Designing a minibinder against an orphan protein from Pseudoalteromonas

Target, an orphan Pseudoalteromonas protein or possibly one domain of it: MDMNFKTSQSNAFLCKVSDASTAKPIGVFSAPTPDENPYKALFNPKGYNFLNIPMSEFKNILNEIIKLERDIRISKWGEGARPDEFSYQLNRIANAIATTQFNGKIDISCYFLKRVEEAKEMIGEDCISFIQVHNSISQLYNTVLQLTSEEGFRAIQNKALAHLKNQQAFA

Starting binder: MTREELLEEIKEMIKDDENYQELLEMMISNGIMAEDIFFHIIDLVKEKGGDKKKGKRFFELLKELQKA

Backbone model:
């Protein structure tokens, strides 16, 4: 499925295309991890370029973060524990792209900004519905920015390492 | 309006459209919030040449169903 984002405002939100393929990778990680590591995608020695990444690769990373958050939550509070806000937004991102089959590389943050522009085009002048959708997508988008930043991705890696060490202590 | 009444109104609106029926089922069966279904509504309207007004109305009814 090809995404066609044509709005009068879409060009104002384009990422820096000239630098995308040469951007410094996020989350470069070269230290050893335990042999039993169900979150291997989080510890890619080469890191990730979220400005120029296959959507399928992003989906895989996202699903492993979701798994991590669920495993931590279950470990602390059991199967019935409610997801926190971060886990909630992660699941929203996953649901939003579940059926997307884009075969090229994409800037993840630009993809979601373009979704906002498409929503504006579809809703038009209905201020209540647009405000609700815009606010909801903005919360989702802020989560995307967090997990695709160096600082945010490192925090996820550190959380995974702490969880893995805790699981070893109880094994 | 009750959740059952809203659901029946939605089903009547989309009774002849399998694509919208699938989106409703996705929301109900998987507990996906209406705002996230909206991404699929946008894709449906774009890919099938659909009516933007129908997509918007469907979304508004899903929002009401979610609150009910």
């Amino acid at each position: 499925m090809d995404m066609n984002f044509k709005t009068s405002q879409s060009n104002a939100f384009l990422c820096k295309v000239s630098d995308a393929s040469t951007a410094k990778p996020i989350g470069v990680f070269s230290a050893p991890t335990p042999d039993e590591n169900p979150y291997k995608a989080l510890f890619n020695p080469k890191g990730y370029n979220f400005l120029n990444i296959p959507m399928s690769e992003f989906k895989n990373i996202l699903n492993e973060i979701i798994k991590l958050e669920r495993d931590i939550r279950i470990s602390k509070w059991g199967e019935g524990a409610r997801p926190d806000e971060f886990s909630y937004q992660l699941n929203r991102i996953a649901n939003a792209i579940a059926t997307t089959q884009f075969n090229g590389k994409i800037d993840i943050s630009c993809y979601f900004l373009k979704r906002v522009e498409e929503a504006k085009e579809m809703i038009g002048e209905d201020c209540i519905s647009f405000i609700q959708v815009h606010n909801s997508i903005s919360q989702l988008y802020n989560t995307v920015l967090q997990l695709t930043s160096e600082e945010g991705f490192r925090a996820i890696q550190n959380k995974a390492l702490a969880h893995l060490k805790n699981q070893q202590a109880f094994a | 309006m009750t959740r059952e009444e809203l659901l029946e109104e939605i089903k009547e609106m989309i009774k002849d459209d399998e694509n919208y029926q699938e989106l409703l089922e996705m929301m109900i069966s998987n507990g996906i919030m209406a705002e996230d279904i909206f991404f699929h509504i946008i894709d449906l309207v774009k890919e099938k040449g659909g009516d933007k007004k129908k997509g918007k109305r469907f979304f508004e009814l899903l929002k009401e169903l979610q609150k009910a």

The structures and all effects on binding described here were computed, not measured by experiment.

1. Variant D43Q/K52F behaved in the predictions as a binder about equivalent to the starting design, which remained the baseline. In binder helix 3, Asp43 had formed a salt bridge with target Arg115, whereas neutral Gln43 hydrogen-bonded to the backbone of target Thr99. In helix 4, Phe52 kept the lysine's contact with target Met122 and also reached Glu121. The new contacts may have offset the lost charge pair.

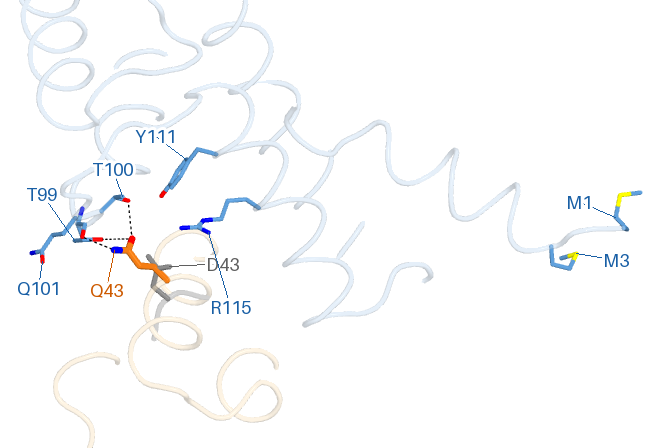
D43Q near target Thr99 and Arg115, with the old side chain in gray, the new one in orange and target residues in blue. The close-ups each come from a single predicted structure, whose polar contacts are dashed; some don't hold up in repeat predictions, and the text doesn't count them.

2. Predicted affinity for the F38I/E47Q/K52P variant went up, making it the new baseline. The binder shifted on the target. Ile38 kept the phenylalanine's hydrophobic contacts with target Ala119, Met122 and Ile123 but lost Val133, while binder Phe39 traded target Ile137 for Ala119. Pro52 gave up contact with target Met122, and position 47 had no stable partner before or after. A smaller residue at 38 may have let the helix settle better, though no mutation was tested alone.

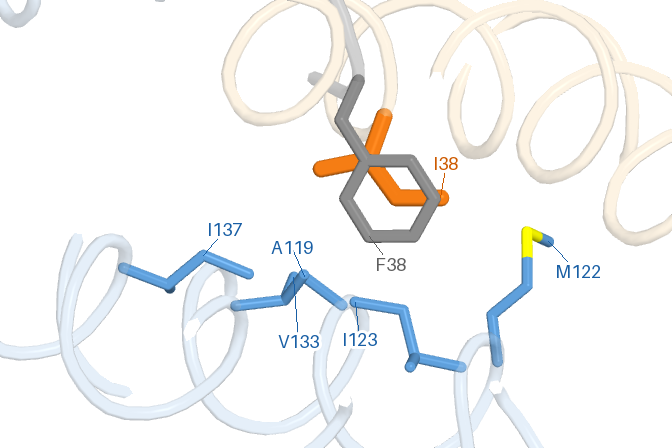
F38I among target Ala119, Met122, Ile123 and Val133.

3. Modelled binding after D36Q/F39W/H40Q was reduced, and the baseline stood. Gln36 lost the aspartate's salt bridge to target Arg92, and Gln40 lost the histidine's hydrogen bond to the backbone of target Asn95. Trp39 still occupied the pocket of target Ala96, Arg115, Ala119 and Leu140, but the binder moved, and its Lys56 no longer paired with target Asp126. The loss of these polar anchors plausibly contributed.

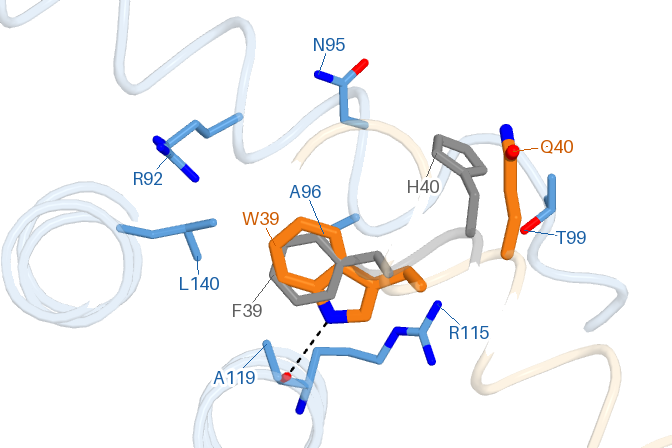
F39W/H40Q with target Asn95, Ala96, Thr99, Arg115 and Leu140.

4. The helix 3 mutations E35I/F39Q/H40V in the binder were predicted to weaken binding greatly and were dropped. The variant could not be placed reliably on the target, so its contacts are unknown. Glu35 had only grazed the target, but Phe39 had filled a largely hydrophobic pocket and His40 had bonded to target Asn95. Glutamine is a poor chemical match for such a pocket, and valine has no side-chain hydrogen-bonding group.

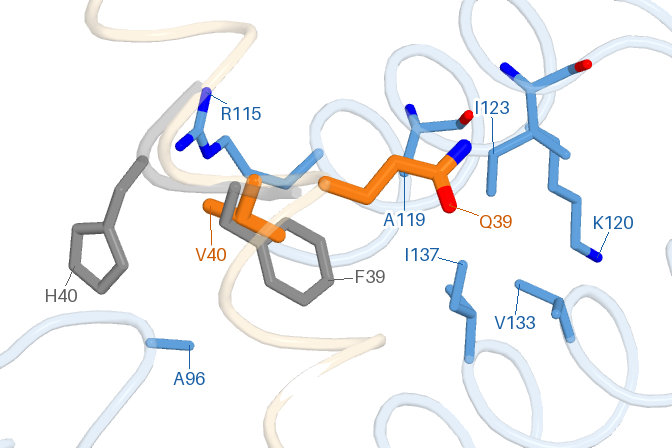
F39Q/H40V laid onto the baseline's pose, near target Ala96, Arg115, Ala119 and Ile137.

5. Against the baseline, I42M/K63Y won on predicted binding and was carried forward. Met42, in helix 3, retained the isoleucine's contacts with target Glu118, Ala119 and Met122 and added Arg115, while binder Phe39 gained target Val116. In helix 4, Tyr63 lay against target Val133, as the lysine had. A flexible methionine can follow an uneven surface and an aromatic ring suits a nonpolar neighbor, so either could have helped.

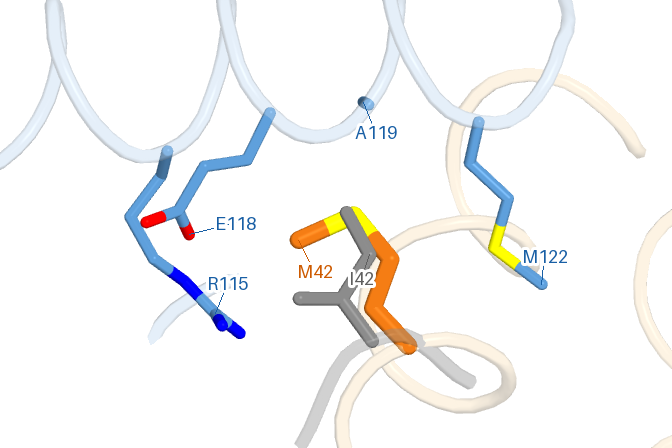
I42M beside target Arg115, Glu118, Ala119 and Met122.

6. Variant K46W/P52D/G55E/K56T behaved in the model as a severely compromised binder and was set aside. No dependable placement emerged. It removed the salt bridges from binder Lys46 to target Glu118 and from binder Lys56 to target Asp126, and it put acids at 52 and 55, which had lightly brushed target Met122. Making the binder more negative opposite an acidic stretch of the target was a plausible cause.

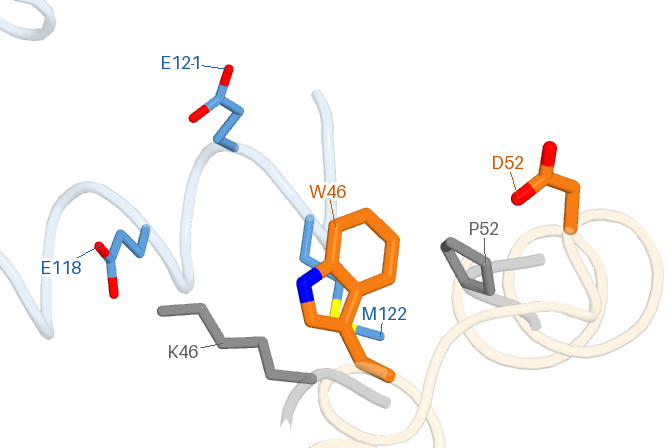
K46W/P52D laid onto the baseline's pose, near target Glu118, Glu121 and Met122.

7. Predicted affinity for the F39Q/K46E variant fell sharply, leaving the baseline unchanged. Gln39 hydrogen-bonded to target Arg115 and still touched Ala96, but lost the ring's contacts with Val116, Ala119 and Leu140. Glu46 could not pair with target Glu118 as the lysine had, and instead met target Ser8, Gln9 and the Ser10 backbone. The new hydrogen bonds apparently could not replace both hydrophobic burial and a salt bridge.

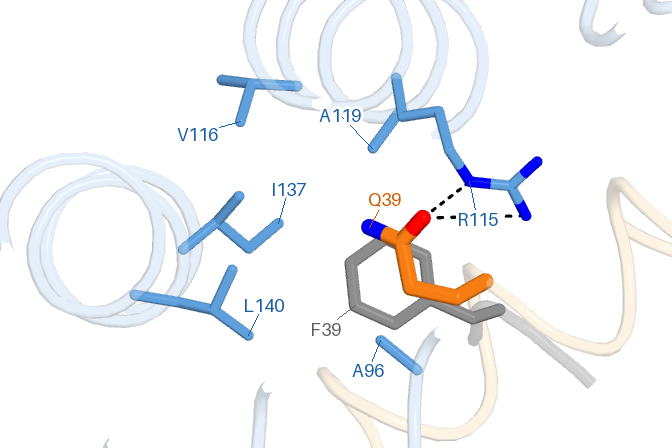
F39Q with target Ala96, Arg115, Val116, Ala119 and Leu140.

8. Computed binding after E35M/F39Y/D43N/Y63W was far weaker, and the baseline was retained. The predicted complex was too uncertain to interpret. Previously, binder Glu35 had rested against target Val133 and Ser136, and binder Tyr63 against Val133. Tyr39 added a hydroxyl to the pocket-filling ring, and Asn43 removed the charge that paired with target Arg115. Any of the four might have been responsible.

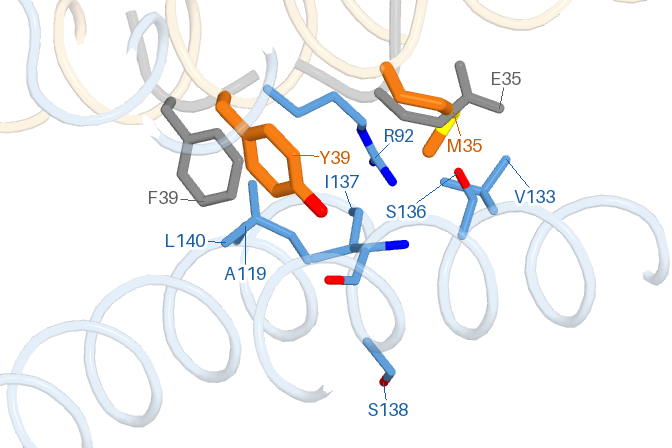
F39Y/E35M laid onto the baseline's pose, near target Val133, Ser136, Ile137 and Leu140.

9. The mutations H40Y/E60I, in binder helices 3 and 4, were predicted to strengthen binding and joined the baseline. His40 had bonded to the backbone of target Asn95. Tyr40 also hydrogen-bonded to that residue, and spread its ring across target Asn95, Ala98 and Thr99. Glu60 had sat close to the like-charged target Asp126, whereas neutral Ile60 just reached target Cys127. Broader packing and relief of repulsion were both reasonable explanations.

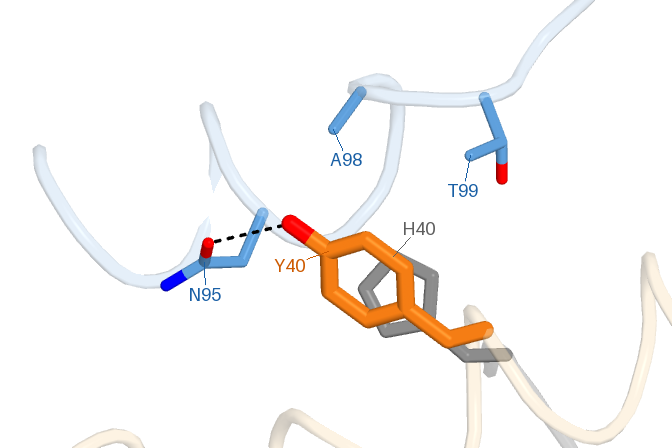
H40Y beside target Asn95, Ala98 and Thr99.

10. Against the baseline, I28L/G31E/I32V/E35V came out ahead on predicted binding and replaced it. In the loop before binder helix 3, Val32 sat more firmly against target Asn95 than the isoleucine had, and Glu31 made a faint new contact there. Val35 exchanged the glutamate's contact with target Ser136 for one with Ile137, a good match for a small hydrophobic side chain. Position 28 stayed off the interface. The individual contributions could not be separated.

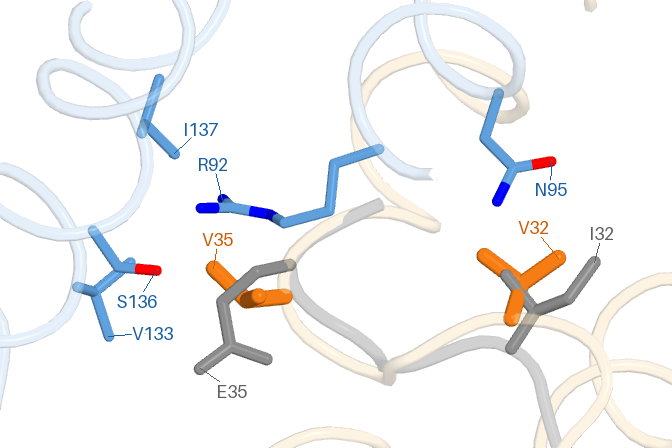
E35V/I32V with target Asn95, Ser136 and Ile137.

11. Variant I38L/F39Y/Q47W/K67A behaved as a much poorer binder in the predictions and was discarded. Leu38 lost the isoleucine's contact with target Met122. Tyr39 kept the pocket contacts but lost the backbone hydrogen bond to target Arg115. Gln47 had by now formed hydrogen bonds to target Gln101 and the Thr99 backbone, and Trp47 kept neither, merely leaning on Gln101. Ala67 lost the lysine's bond to target Ser129. Several small losses may have added up.

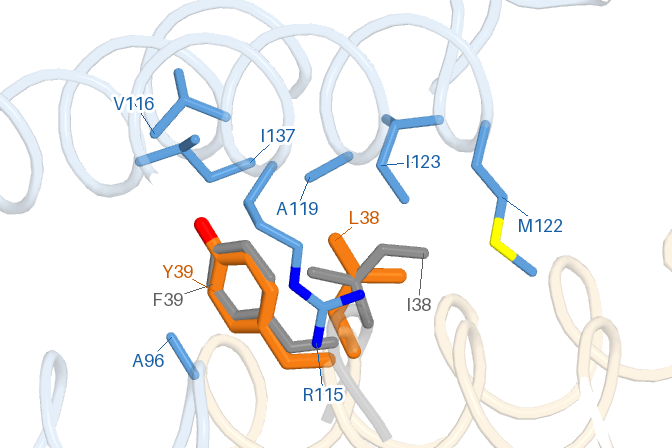
F39Y/I38L near target Ala96, Arg115, Ala119, Met122 and Ile123.

12. Predicted affinity for the S29N/G50L variant stayed about the same, and it was not adopted. Neither binder position, 29 in helix 2 or 50 in a loop, made lasting contact with the target before or after mutation. This fitted the expectation that sites away from the interface tolerate change if the fold survives.

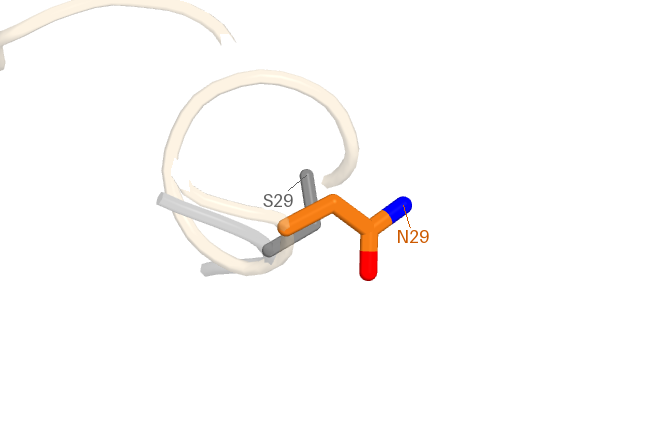
S29N, with no target residue close enough to be drawn.

13. Modelled binding after V35T/D43H/V45I/Q47T was greatly reduced, so the baseline held. Polar Thr35 abandoned the valine's partner, target Ile137, and hydrogen-bonded to target Arg92. His43 still touched target Thr99 but lost the aspartate's salt bridge to Arg115 and hydrogen bonds to Thr99 and Thr100. The shorter Thr47 lost the glutamine's contacts, while Ile45 pressed closer to target Met122. Because losing that salt bridge had been tolerated in variant 1, the wider loss of contacts was the likelier explanation.

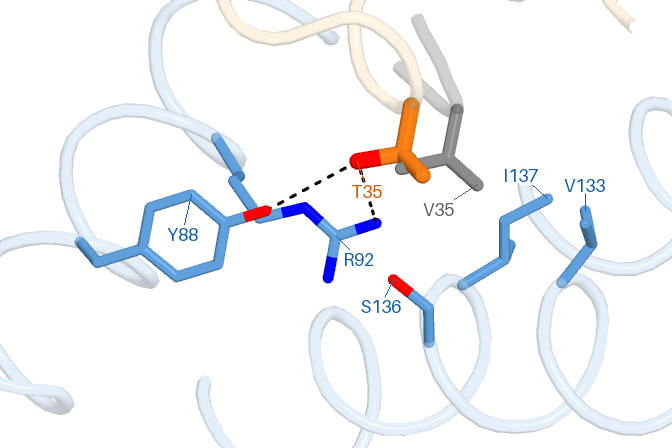
V35T near target Arg92, Ser136 and Ile137.

14. The loop and helix 4 mutations V32Y/G55I in the binder were predicted to weaken binding markedly and were not kept. Tyr32 still lay against target Asn95, and Ile55, like the glycine, hardly reached target Met122, so the local contacts explained little. Elsewhere, binder Val35 left target Ile137 and binder Phe39 lost its backbone bond to target Arg115. The added bulk may have nudged helix 3 out of position.

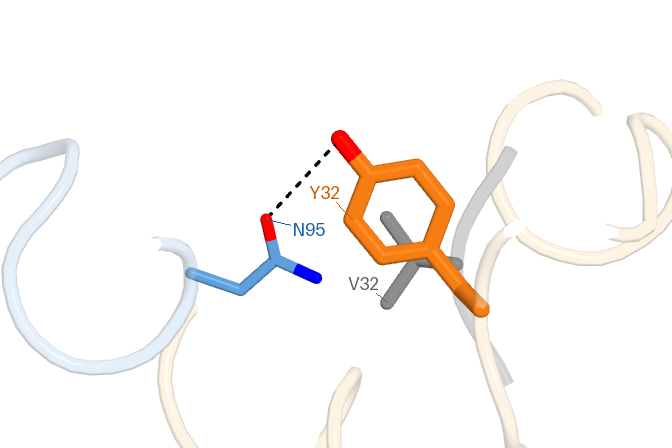
V32Y beside target Asn95.

15. Against the baseline, E31H/V32G/K46R/I60K lost heavily on predicted binding and was rejected. His31 touched target Tyr88, where the glutamate had skimmed Asn95. Gly32 lost the valine's contact with target Asn95, and Lys60 lost the isoleucine's contact with target Asp126 without forming a salt bridge. Arg46 preserved the pairing with target Glu118. As in variant 14, binder Val35 left target Ile137 and the Phe39 backbone bond disappeared, suggesting that a compact side chain at 32 helped seat helix 3.

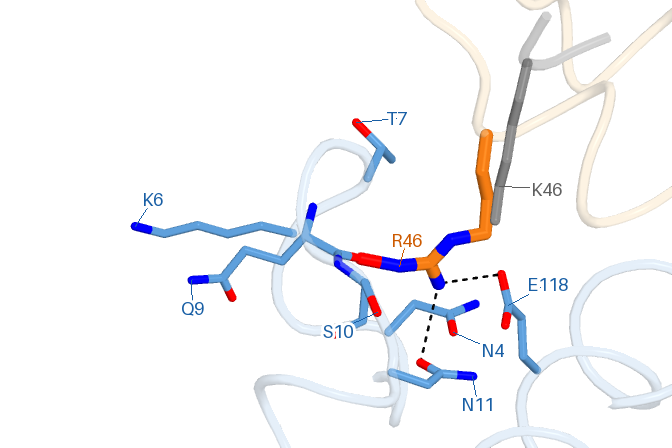
K46R with target Glu118 and the nearby Gln9, Ser10 and Asn11.

16. Variant E31N/K46H/K56R/F59D behaved computationally as a badly compromised binder, and the baseline remained. No trustworthy binding geometry was found. Glu31 had been peripheral and Arg56 conserved the charge facing target Asp126, but His46 probably lacked the charge to pair with target Glu118. Asp59 replaced a ring that had covered target Ile123 and Val133, and an acid on that hydrophobic patch was likely to be costly.

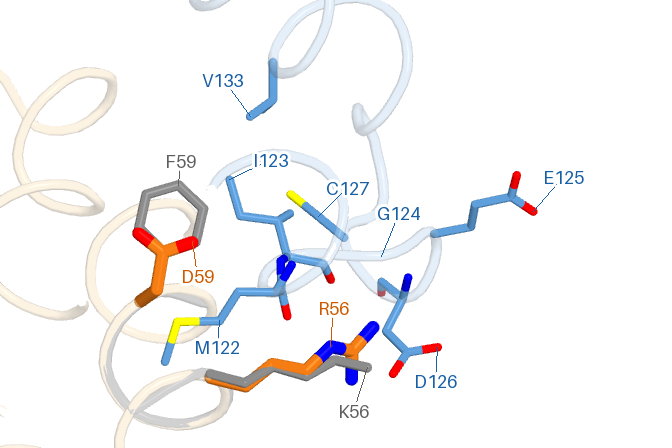
K56R/F59D laid onto the baseline's pose, near target Ile123, Asp126 and Val133.

17. Predicted affinity for the F39W/Y63M variant dropped steeply, and it was not carried forward. Trp39 added contacts with target Asn95, Val116 and Ile137 but lost the backbone hydrogen bond to Arg115, and binder Val35 lost target Ile137. Met63 scarcely reached target Val133, whereas the tyrosine had covered both Val133 and Cys127. The larger ring at 39 may have crowded the pocket, or the ring at 63 may have been missed.

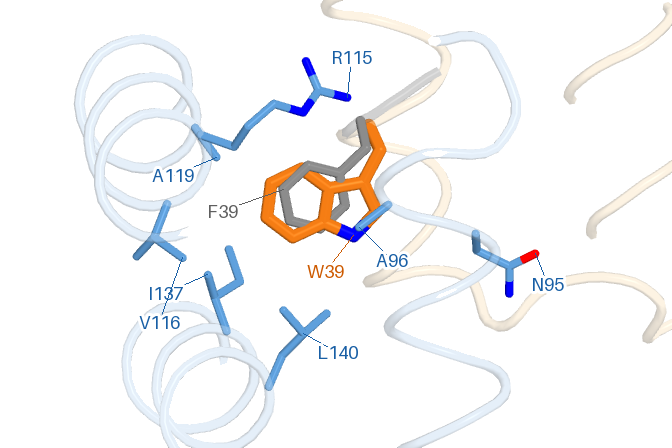
F39W among target Asn95, Ala96, Arg115, Val116, Ile137 and Leu140.

18. Computed binding after N19D/Y40M/M42F/R57K was much weaker, and the baseline stood. Met40 still touched target Asn95 but lost the tyrosine's hydrogen bond and its contacts with Ala98 and Thr99. Rigid Phe42 lay against target Glu118 and Met122, giving up the methionine's contacts with Arg115 and Ala119. Binder positions 19 and 57 stayed clear of the target, which made the two helix 3 mutations the likelier cause.

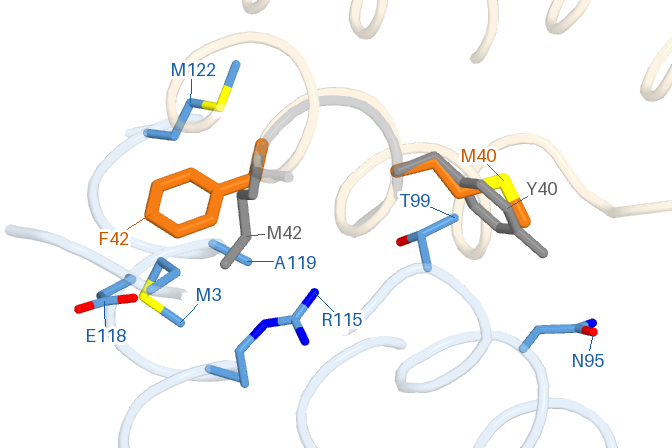
M42F/Y40M near target Asn95, Thr99, Arg115, Glu118 and Met122.

The best design overall was variant 10, which also carried the mutations of variants 2, 5 and 9. It was predicted to bind far better than the start, with a confidently modelled interface.

Final binder: MTREELLEEIKEMIKDDENYQELLEMMLSNEVMAVDIIFYIMDLVKQKGGDPKKGKRFFILLYELQKA

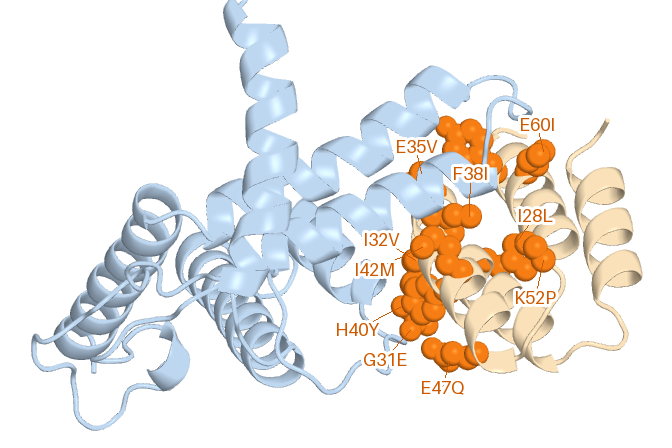
The final complex, with the target in pale blue, the binder in pale orange and side chains that differ from the start as orange spheres.

For this target, the predictions favored a hydrophobic core on binder helix 3. Phe39 filled the pocket of target Ala96, Arg115, Ala119 and Leu140. Around it, binder Val35 met target Ile137, Ile38 met target Met122 and Ile123, and flexible Met42 lay along target Arg115 to Ala119. Tyr40 offered both a ring and a hydrogen bond at target Asn95, helped by compact Val32 in the loop. On helix 4, the rings of Phe59 and Tyr63 covered target Val133.

At the rim, the predictions favored complementary charges: binder Asp36 and Asp43 opposite target Arg92 and Arg115, and binder Lys46 and Lys56 opposite target Glu118 and Asp126. Neutral Ile60 beside target Asp126 and hydrogen bonds from binder Gln47 and Lys67 completed the interface.

The predictions disfavored acids facing target Glu118, Asp126 or the Val133 patch, as well as very large or absent side chains at binder position 32. Every variant that replaced Phe39, whether with glutamine, tyrosine or tryptophan, also fared worse. Since mutations always came in groups, these preferences are inferences about single positions drawn from combined changes.